User: The target is the SH3 domain-containing protein from Clostridioides difficile.

Target sequence: MEKKNYIGNIRTNGLSLELRNDRTLESKIITTIPDGFKVEVCYNVGKWARVNIDKNEKRYSGYVYNQYIEEYLGL

Starting binder: LNPLLRRLQAYLIITMQIASAVIAALKAAKAAGGGGSKKEEKELKEILKTLSRIIEQLDEIIDEMRRRMRQ

Here is the predicted structure of the unmutated complex.
Amino acid sequence: MEKKNYIGNIRTNGLSLELRNDRTLESKIITTIPDGFKVEVCYNVGKWARVNIDKNEKRYSGYVYNQYIEEYLGL
Amino acid sequence: LNPLLRRLQAYLIITMQIASAVIAALKAAKAAGGGGSKKEEKELKEILKTLSRIIEQLDEIIDEMRRRMRQ
């Protein structure tokens, strides 16, 4: 009952999405997320999602606009 | 509506990426310490201001379109 994270994919039609360390455009860019990448969504605050990703054998956490995340429903 | 919404969302990503590059350039100009960089700093600030307005307008249009699609 406590599991609130869900899996989704970045959908940007070929563009990379910036992963930021806070919920502002002025905050530091941690890394970029390629289109189609799997993300684990921890929570949403307004237009921002806190996400975890694995890229190049490293795990990153930060914020992206949640409009670019397509939730994976298992079908 | 879906093609237009997708285009506006792509434009928003591109605009945000350009703004991020301008912010990085502005930080670099400030770190260079004044010399001939004050003109560059002013131009970058003006560009960033314009980009911020565009981002706000795109964000608002996209929000309205998404709201209408959820009814």
């Amino acid at each position: 009952m406590e599991k609130k994270n869900y899996i989704g994919n970045i959908r940007t039609n070929g563009l990379s999405l910036e992963l930021r360390n806070d919920r502002t455009l002025e905050s530091k860019i941690i890394t970029t997320i390629p289109d189609g990448f799997k993300v684990e969504v921890c929570y949403n605050v307004g237009k921002w999602a806190r996400v975890n990703i694995d890229k190049n054998e490293k795990r990153y956490s930060g914020y992206v606009y949640n409009q670019y995340i397509e939730e994976y429903l298992g079908l | 509506l879906n093609p237009l919404l997708r285009r506006l969302q792509a434009y928003l990503i591109i605009t945000m990426q350009i703004a991020s590059a301008v912010i990085a350039a502005l930080k670099a100009a400030k770190a260079a310490g004044g010399g001939g960089s004050k003109k560059e700093e002013k131009e970058l600030k003006e560009i960033l201001k314009t980009l911020s307005r565009i981002i706000e307008q795109l964000d608002e249009i996209i929000d309205e379109m998404r709201r209408r699609m959820r009814q």

Model: All structures here are computed, as is every verdict on whether a mutation strengthens, weakens or maintains binding.

User: In the binder's first helix, I13 nestles against target T12, L15, L17 and Y68. What does I13T do?

Model: It is predicted to be very harmful, and the binder has no reliable placement. Threonine is smaller and more polar, so it probably fills this largely hydrophobic patch poorly. The starting design remains the incumbent.

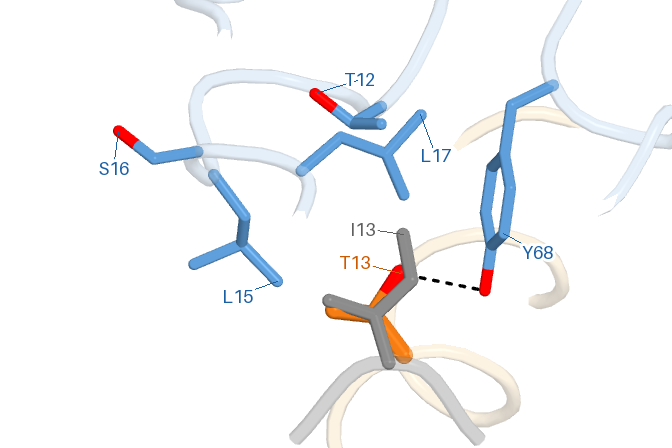
I13T beside target T12, L15, L17 and Y68, with the old side chain gray, the new one orange and target residues blue. Dashes in these pictures mark polar contacts in a single prediction; only those that persist from model to model count as bonds in the text.

User: Binder S52, in the second helix, has no consistent contact with the target. How does S52R fare?

Model: The calculation favors it, making this the incumbent. R52 forms a salt bridge with target E26, and binder I23 gains contact with target L25. Arginine likely reaches an acidic group too distant for serine.

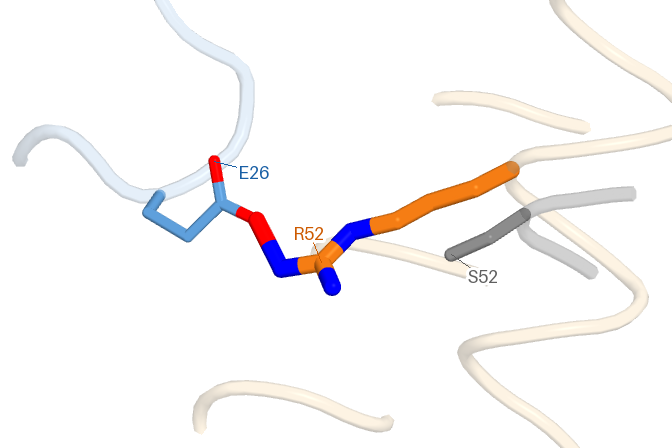
S52R with target E26.

User: Suppose I13L alters the residue lying against target T12, L15, L17 and Y68, while R52D replaces the partner of target E26.

Model: The pair is predicted to be harmless but no improvement, so the incumbent stays. L13 keeps those neighbors and adds a backbone hydrogen bond with Y68, while D52 loses the salt bridge. A gain and a loss may be cancelling.

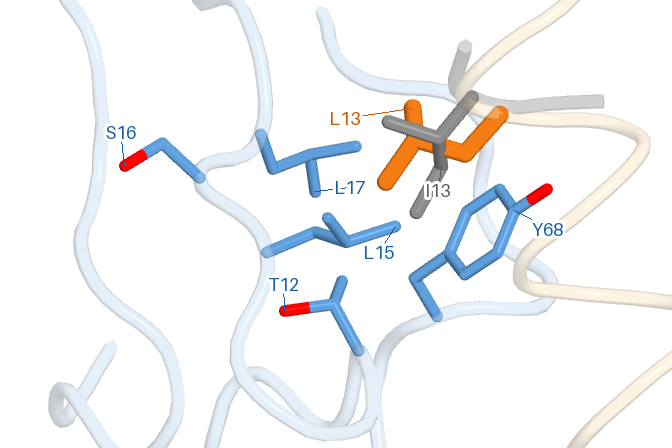
I13L among target T12, L15, L17 and Y68.

User: Binder Q17, in the first helix, hydrogen-bonds to the backbone of target S16 and rests against E18. What about Q17K?

Model: That is a large predicted loss, with no dependable model of the complex, and it is dropped. The contacts offer no clear explanation, since lysine can also donate hydrogen bonds and might suit the acidic E18.

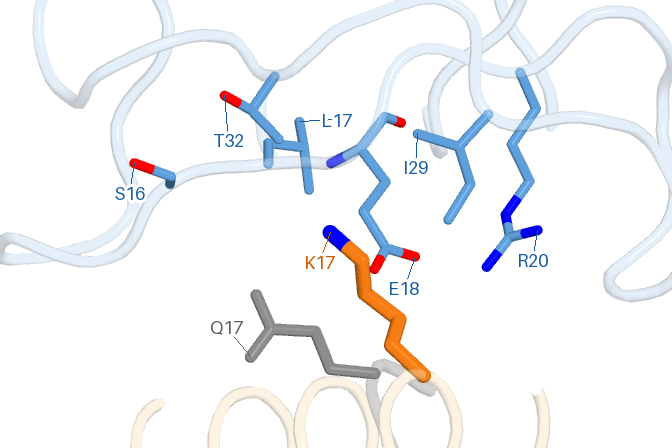
Q17K laid onto the earlier design's pose, near target S16, E18 and R20.

User: Binder L12, on the same helix, leans on target Y65. How does L12I compare?

Model: It is disfavored by the calculation, and leucine stays. I12 still meets Y65, but binder Q17, K27 and R66 lose contacts with target E18, E26 and Q67, respectively. Branching closer to the backbone may shift how the helix sits.

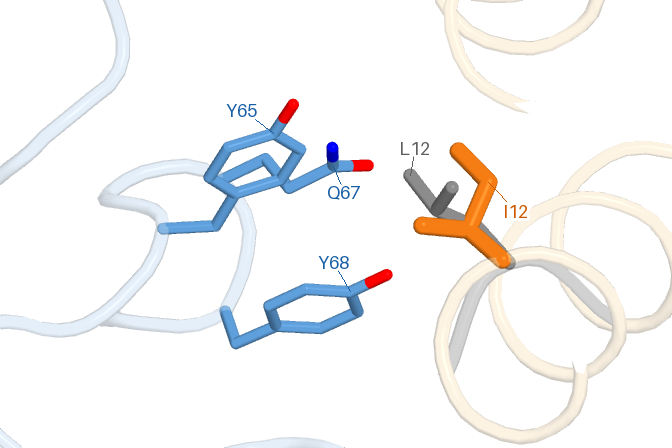
L12I beside target Y65, Q67 and Y68.

User: Binder S20 hydrogen-bonds to target E18 and R20, and R66, in the second helix, lies against target Q67. What happens with S20E and R66Y?

Model: Together they are predicted to be severely damaging, leaving no credible binding arrangement, and neither is kept. Glutamate could crowd the site and repel E18, although the tyrosine may also be responsible.

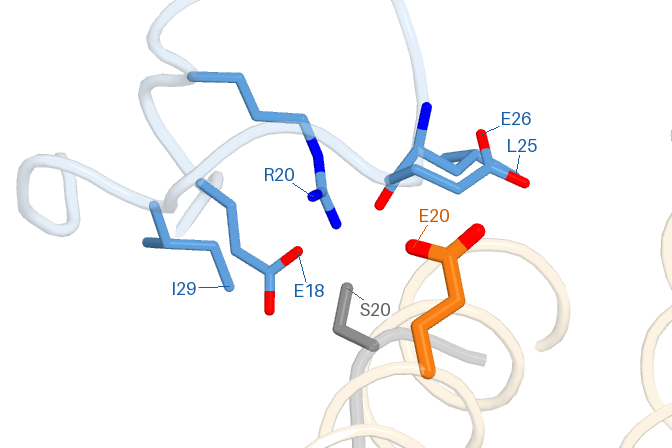
S20E laid onto the earlier design's pose, near target E18, R20 and L25.

User: And L12E with R66A, replacing the residues that touch target Y65 and Q67?

Model: This trial is a predicted loss, so the incumbent holds. The binder's position becomes uncertain. A charge may be unwelcome against the Y65 ring, and alanine probably cannot reach Q67, but the effects cannot be separated.

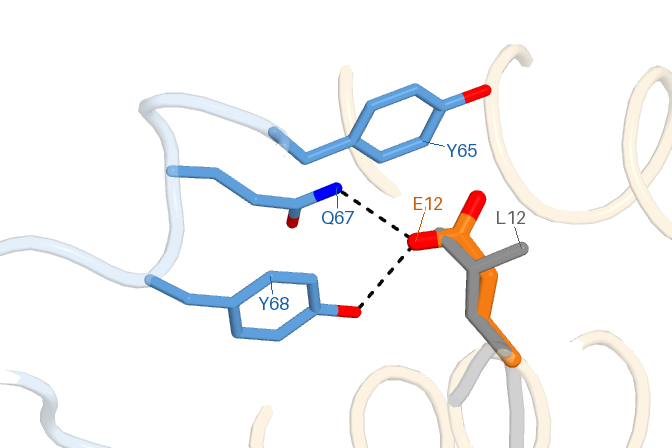
L12E near target Y65, Q67 and Y68.

User: What if S20T alone changes the residue hydrogen-bonded to target E18 and R20?

Model: It is predicted to be tolerated, with no advantage, so serine stays. T20 keeps both bonds and touches target I29, while binder Q17 and K27 lose their contacts with target E18 and E26. The shared hydroxyl probably makes the two residues interchangeable.

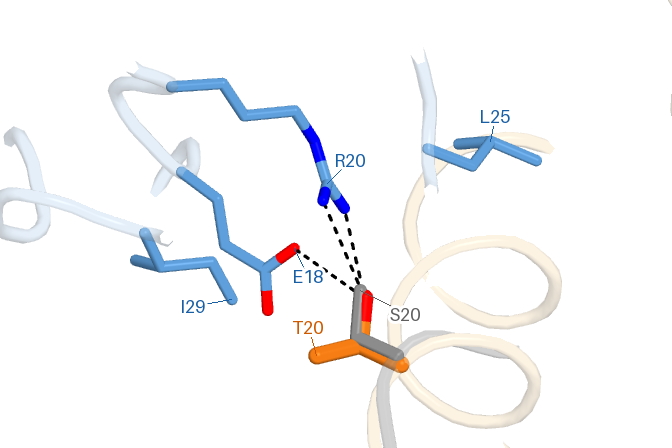
S20T with target E18, R20 and I29.

User: Binder Q17 touches target S16 and E18, and K27, farther along that helix, hydrogen-bonds to the backbone of target E26. How do Q17K and K27R do together?

Model: They are predicted to be advantageous, and both enter the incumbent. K17 keeps the bond to the S16 backbone and adds another to S16, while R27 keeps the bond to E26. Since Q17K alone is strongly disfavored, its effect seems to depend on R27. These contacts do not show why, and K27R is untested on its own.

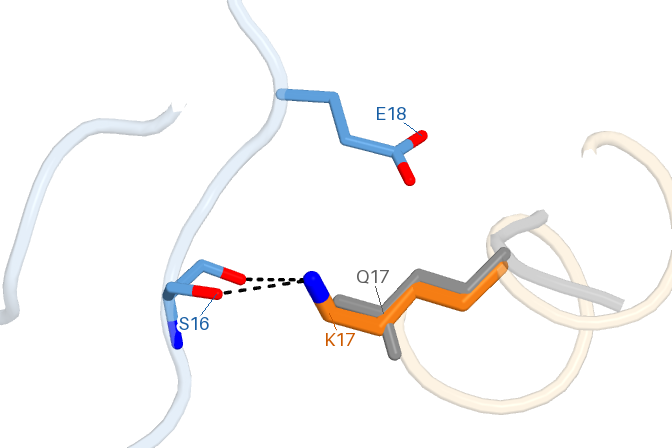
Q17K beside target S16 and E18.

User: Binder N2 sits in the loop before the first helix, without a lasting target contact. What does N2M do?

Model: The calculation strongly disfavors it and finds no convincing placement, so N2 stays. Interface contacts do not explain this. Asparagine often caps the start of a helix, but that role is only a guess here.

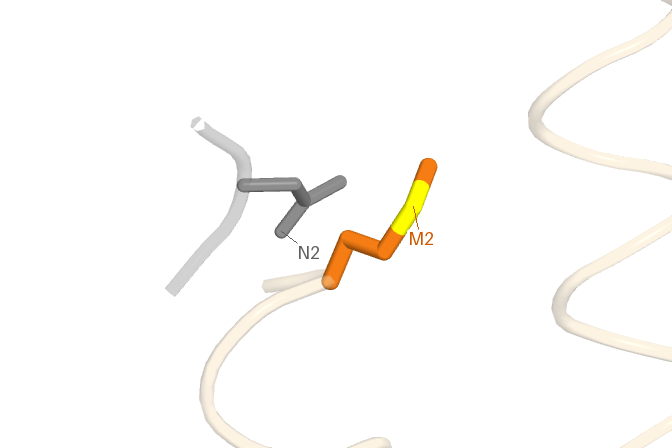
N2M laid onto the earlier design's pose, with no target residue close enough to draw.

User: Binder Q9, in the first helix, hydrogen-bonds to target Q67 and meets Y68, including through a backbone hydrogen bond. D63, in the second, forms a salt bridge with target K47. What about Q9N with D63H?

Model: A large loss is predicted, with no trustworthy complex, and the incumbent stands. Asparagine may be too short to reach Q67, and histidine lacks the negative charge that suits K47. Either could account for it.

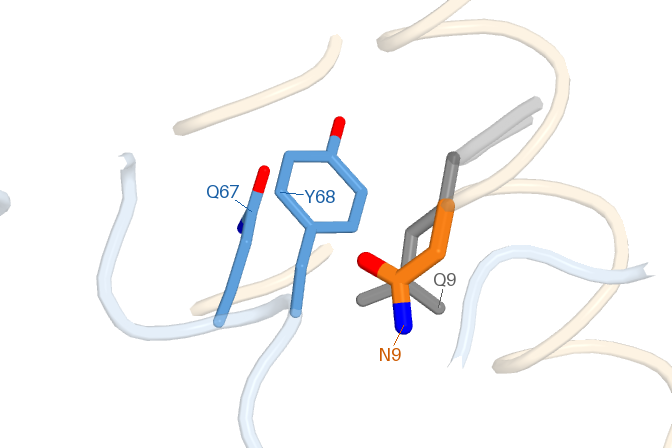
Q9N near target Q67 and Y68.

User: Binder I13 still sits against target T12, L15, L17 and Y68. How does I13L fare by itself?

Model: It is predicted to be helpful and joins the incumbent. L13 retains all four neighbors and adds the backbone hydrogen bond with Y68. Binder M16 now reaches target Y68, and K17 meets target E18. Leucine's shape probably seats the helix better, consistent with its having offset R52D earlier.

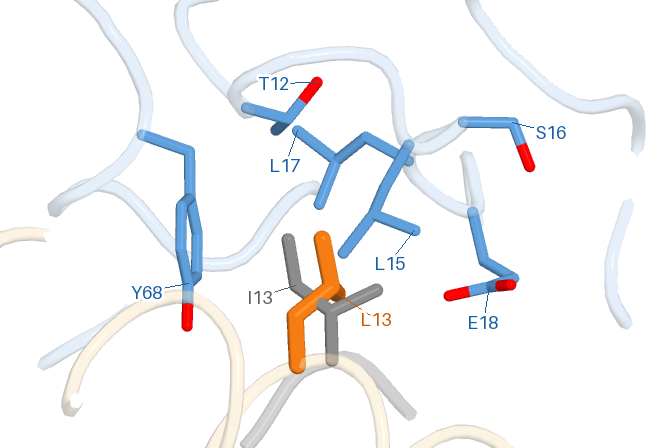
I13L surrounded by target T12, L15, L17 and Y68.

User: Binder A10, in the first helix, grazes target L15, R52 pairs with target E26, and R66 lies against target Q67. What comes of A10T, R52Y and R66K?

Model: The combination is a predicted gain and becomes the incumbent. Y52 hydrogen-bonds to E26, T10 brushes target N13 and L15, and K66 only skims Q67. Binder R6 also no longer sits close to the like-charged target R11, which may ease repulsion. No single mutation can take the credit, but a salt bridge at position 52 appears dispensable.

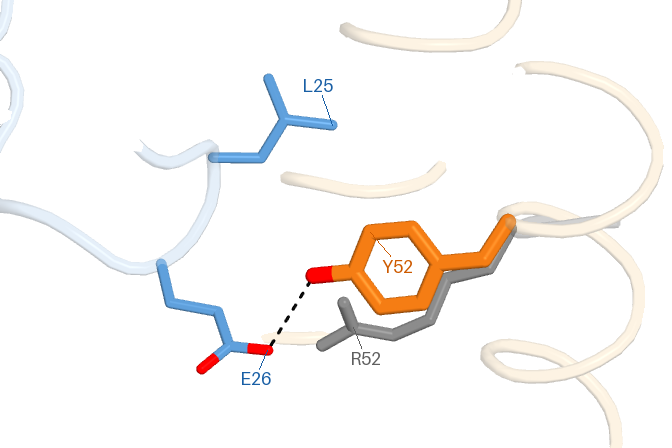
R52Y near target L25 and E26.

User: Binder Q9 bonds to target Q67 and Y68, L12 lightly touches those two and Y65, and L13 rests on target T12, L15 and Y68. What do Q9F, L12M and L13E do?

Model: They are predicted to be highly damaging and are discarded. No well-defined complex emerges. Glutamate would put a charge in a hydrophobic patch, and phenylalanine cannot reproduce glutamine's side-chain hydrogen bond, though each mutation's share is unknown.

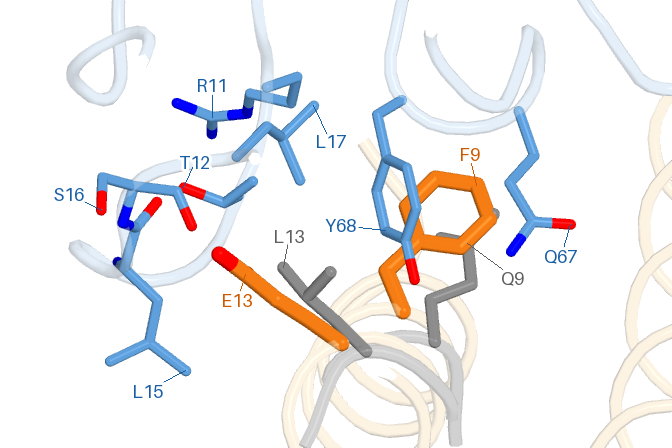
L13E and Q9F near target T12, L15, Q67 and Y68.

User: Consider T10E, L13F and R27Q. Binder T10 brushes target N13 and L15, L13 contacts target T12, L15 and Y68, and R27 bonds to the backbone of target E26.

Model: The set is heavily disfavored by the calculation, leaving the incumbent in place. E10 hydrogen-bonds to N13 and F13 additionally reaches target S16 and L17, but Q27 hardly meets E26. Despite some new contacts elsewhere, binder Q9 loses its bond to target Q67, I14 its contact with target L15, and K17 its bond to the S16 backbone. The bulky ring may displace the helix, or losing R27 may undermine K17.

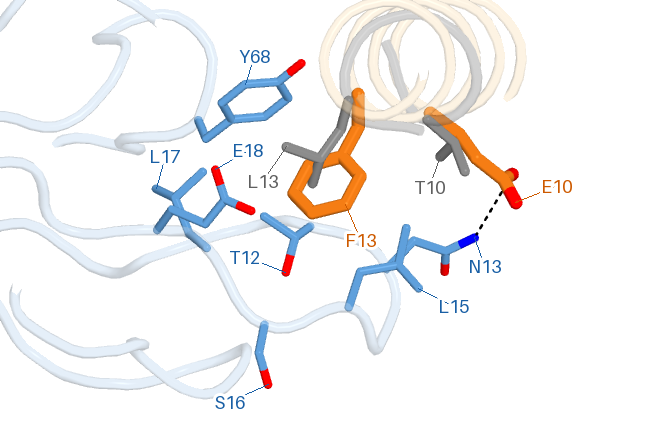
L13F and T10E with target T12, N13, L15, L17 and Y68.

User: What about Q9A and D63N, where binder Q9 bonds to target Q67 and Y68, and D63 pairs with target K47?

Model: They are predicted to be harmful and are not kept. A9 retains only the backbone bond with Y68, and N63 has no stable partner. A new contact between binder I62 and target Q67 apparently cannot make up for the lost hydrogen bond and salt bridge.

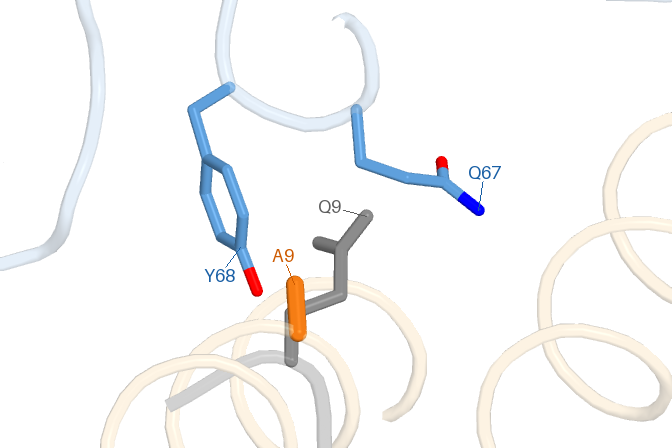
Q9A beside target Q67 and Y68.

User: Which design is best overall?

Model: The one carrying A10T, I13L, Q17K, K27R, S52Y and R66K. It is predicted to be a large improvement on the start, with a confidently modelled interface.

Final binder: LNPLLRRLQTYLLITMKIASAVIAALRAAKAAGGGGSKKEEKELKEILKTLYRIIEQLDEIIDEMKRRMRQ

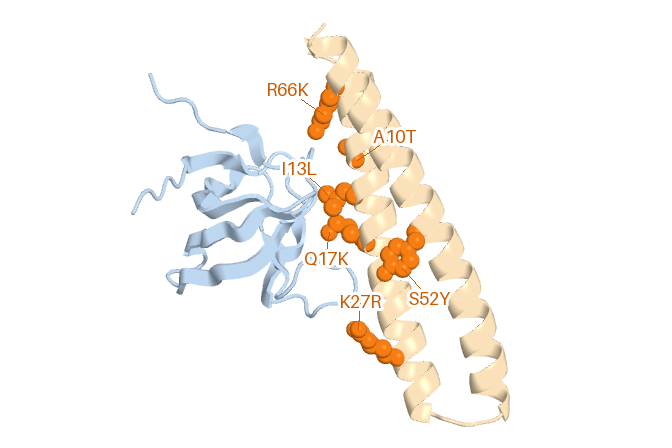
The whole final complex, with the target pale blue, the binder pale orange and side chains that differ from the start as orange spheres.

User: What does this target want from a binder?

Model: The predictions favor a hydrophobic face on the first helix, with leucine at 13 against target T12, L15 and Y68, and leucine over isoleucine at 12. Binder I14, M16 and I23 extend that face across target L15, L25, Y65 and Y68, though their roles are untested by mutation.

Around it, they favor glutamine at 9 for target Q67, a small hydroxyl residue at 20 for target R20, and lysine at 17 for target S16 and E18, provided arginine occupies 27. On the second helix, position 52 suits a long side chain able to bond with target E26, such as arginine or tyrosine, while binder D59 and D63 pair with target K47.

The predictions argue against threonine at 13, methionine at 2, and Q17K alone. They also disfavor glutamate at 12, 13 or 20, phenylalanine at 13, and replacing Q9 or D63, although that evidence comes only from combined mutations.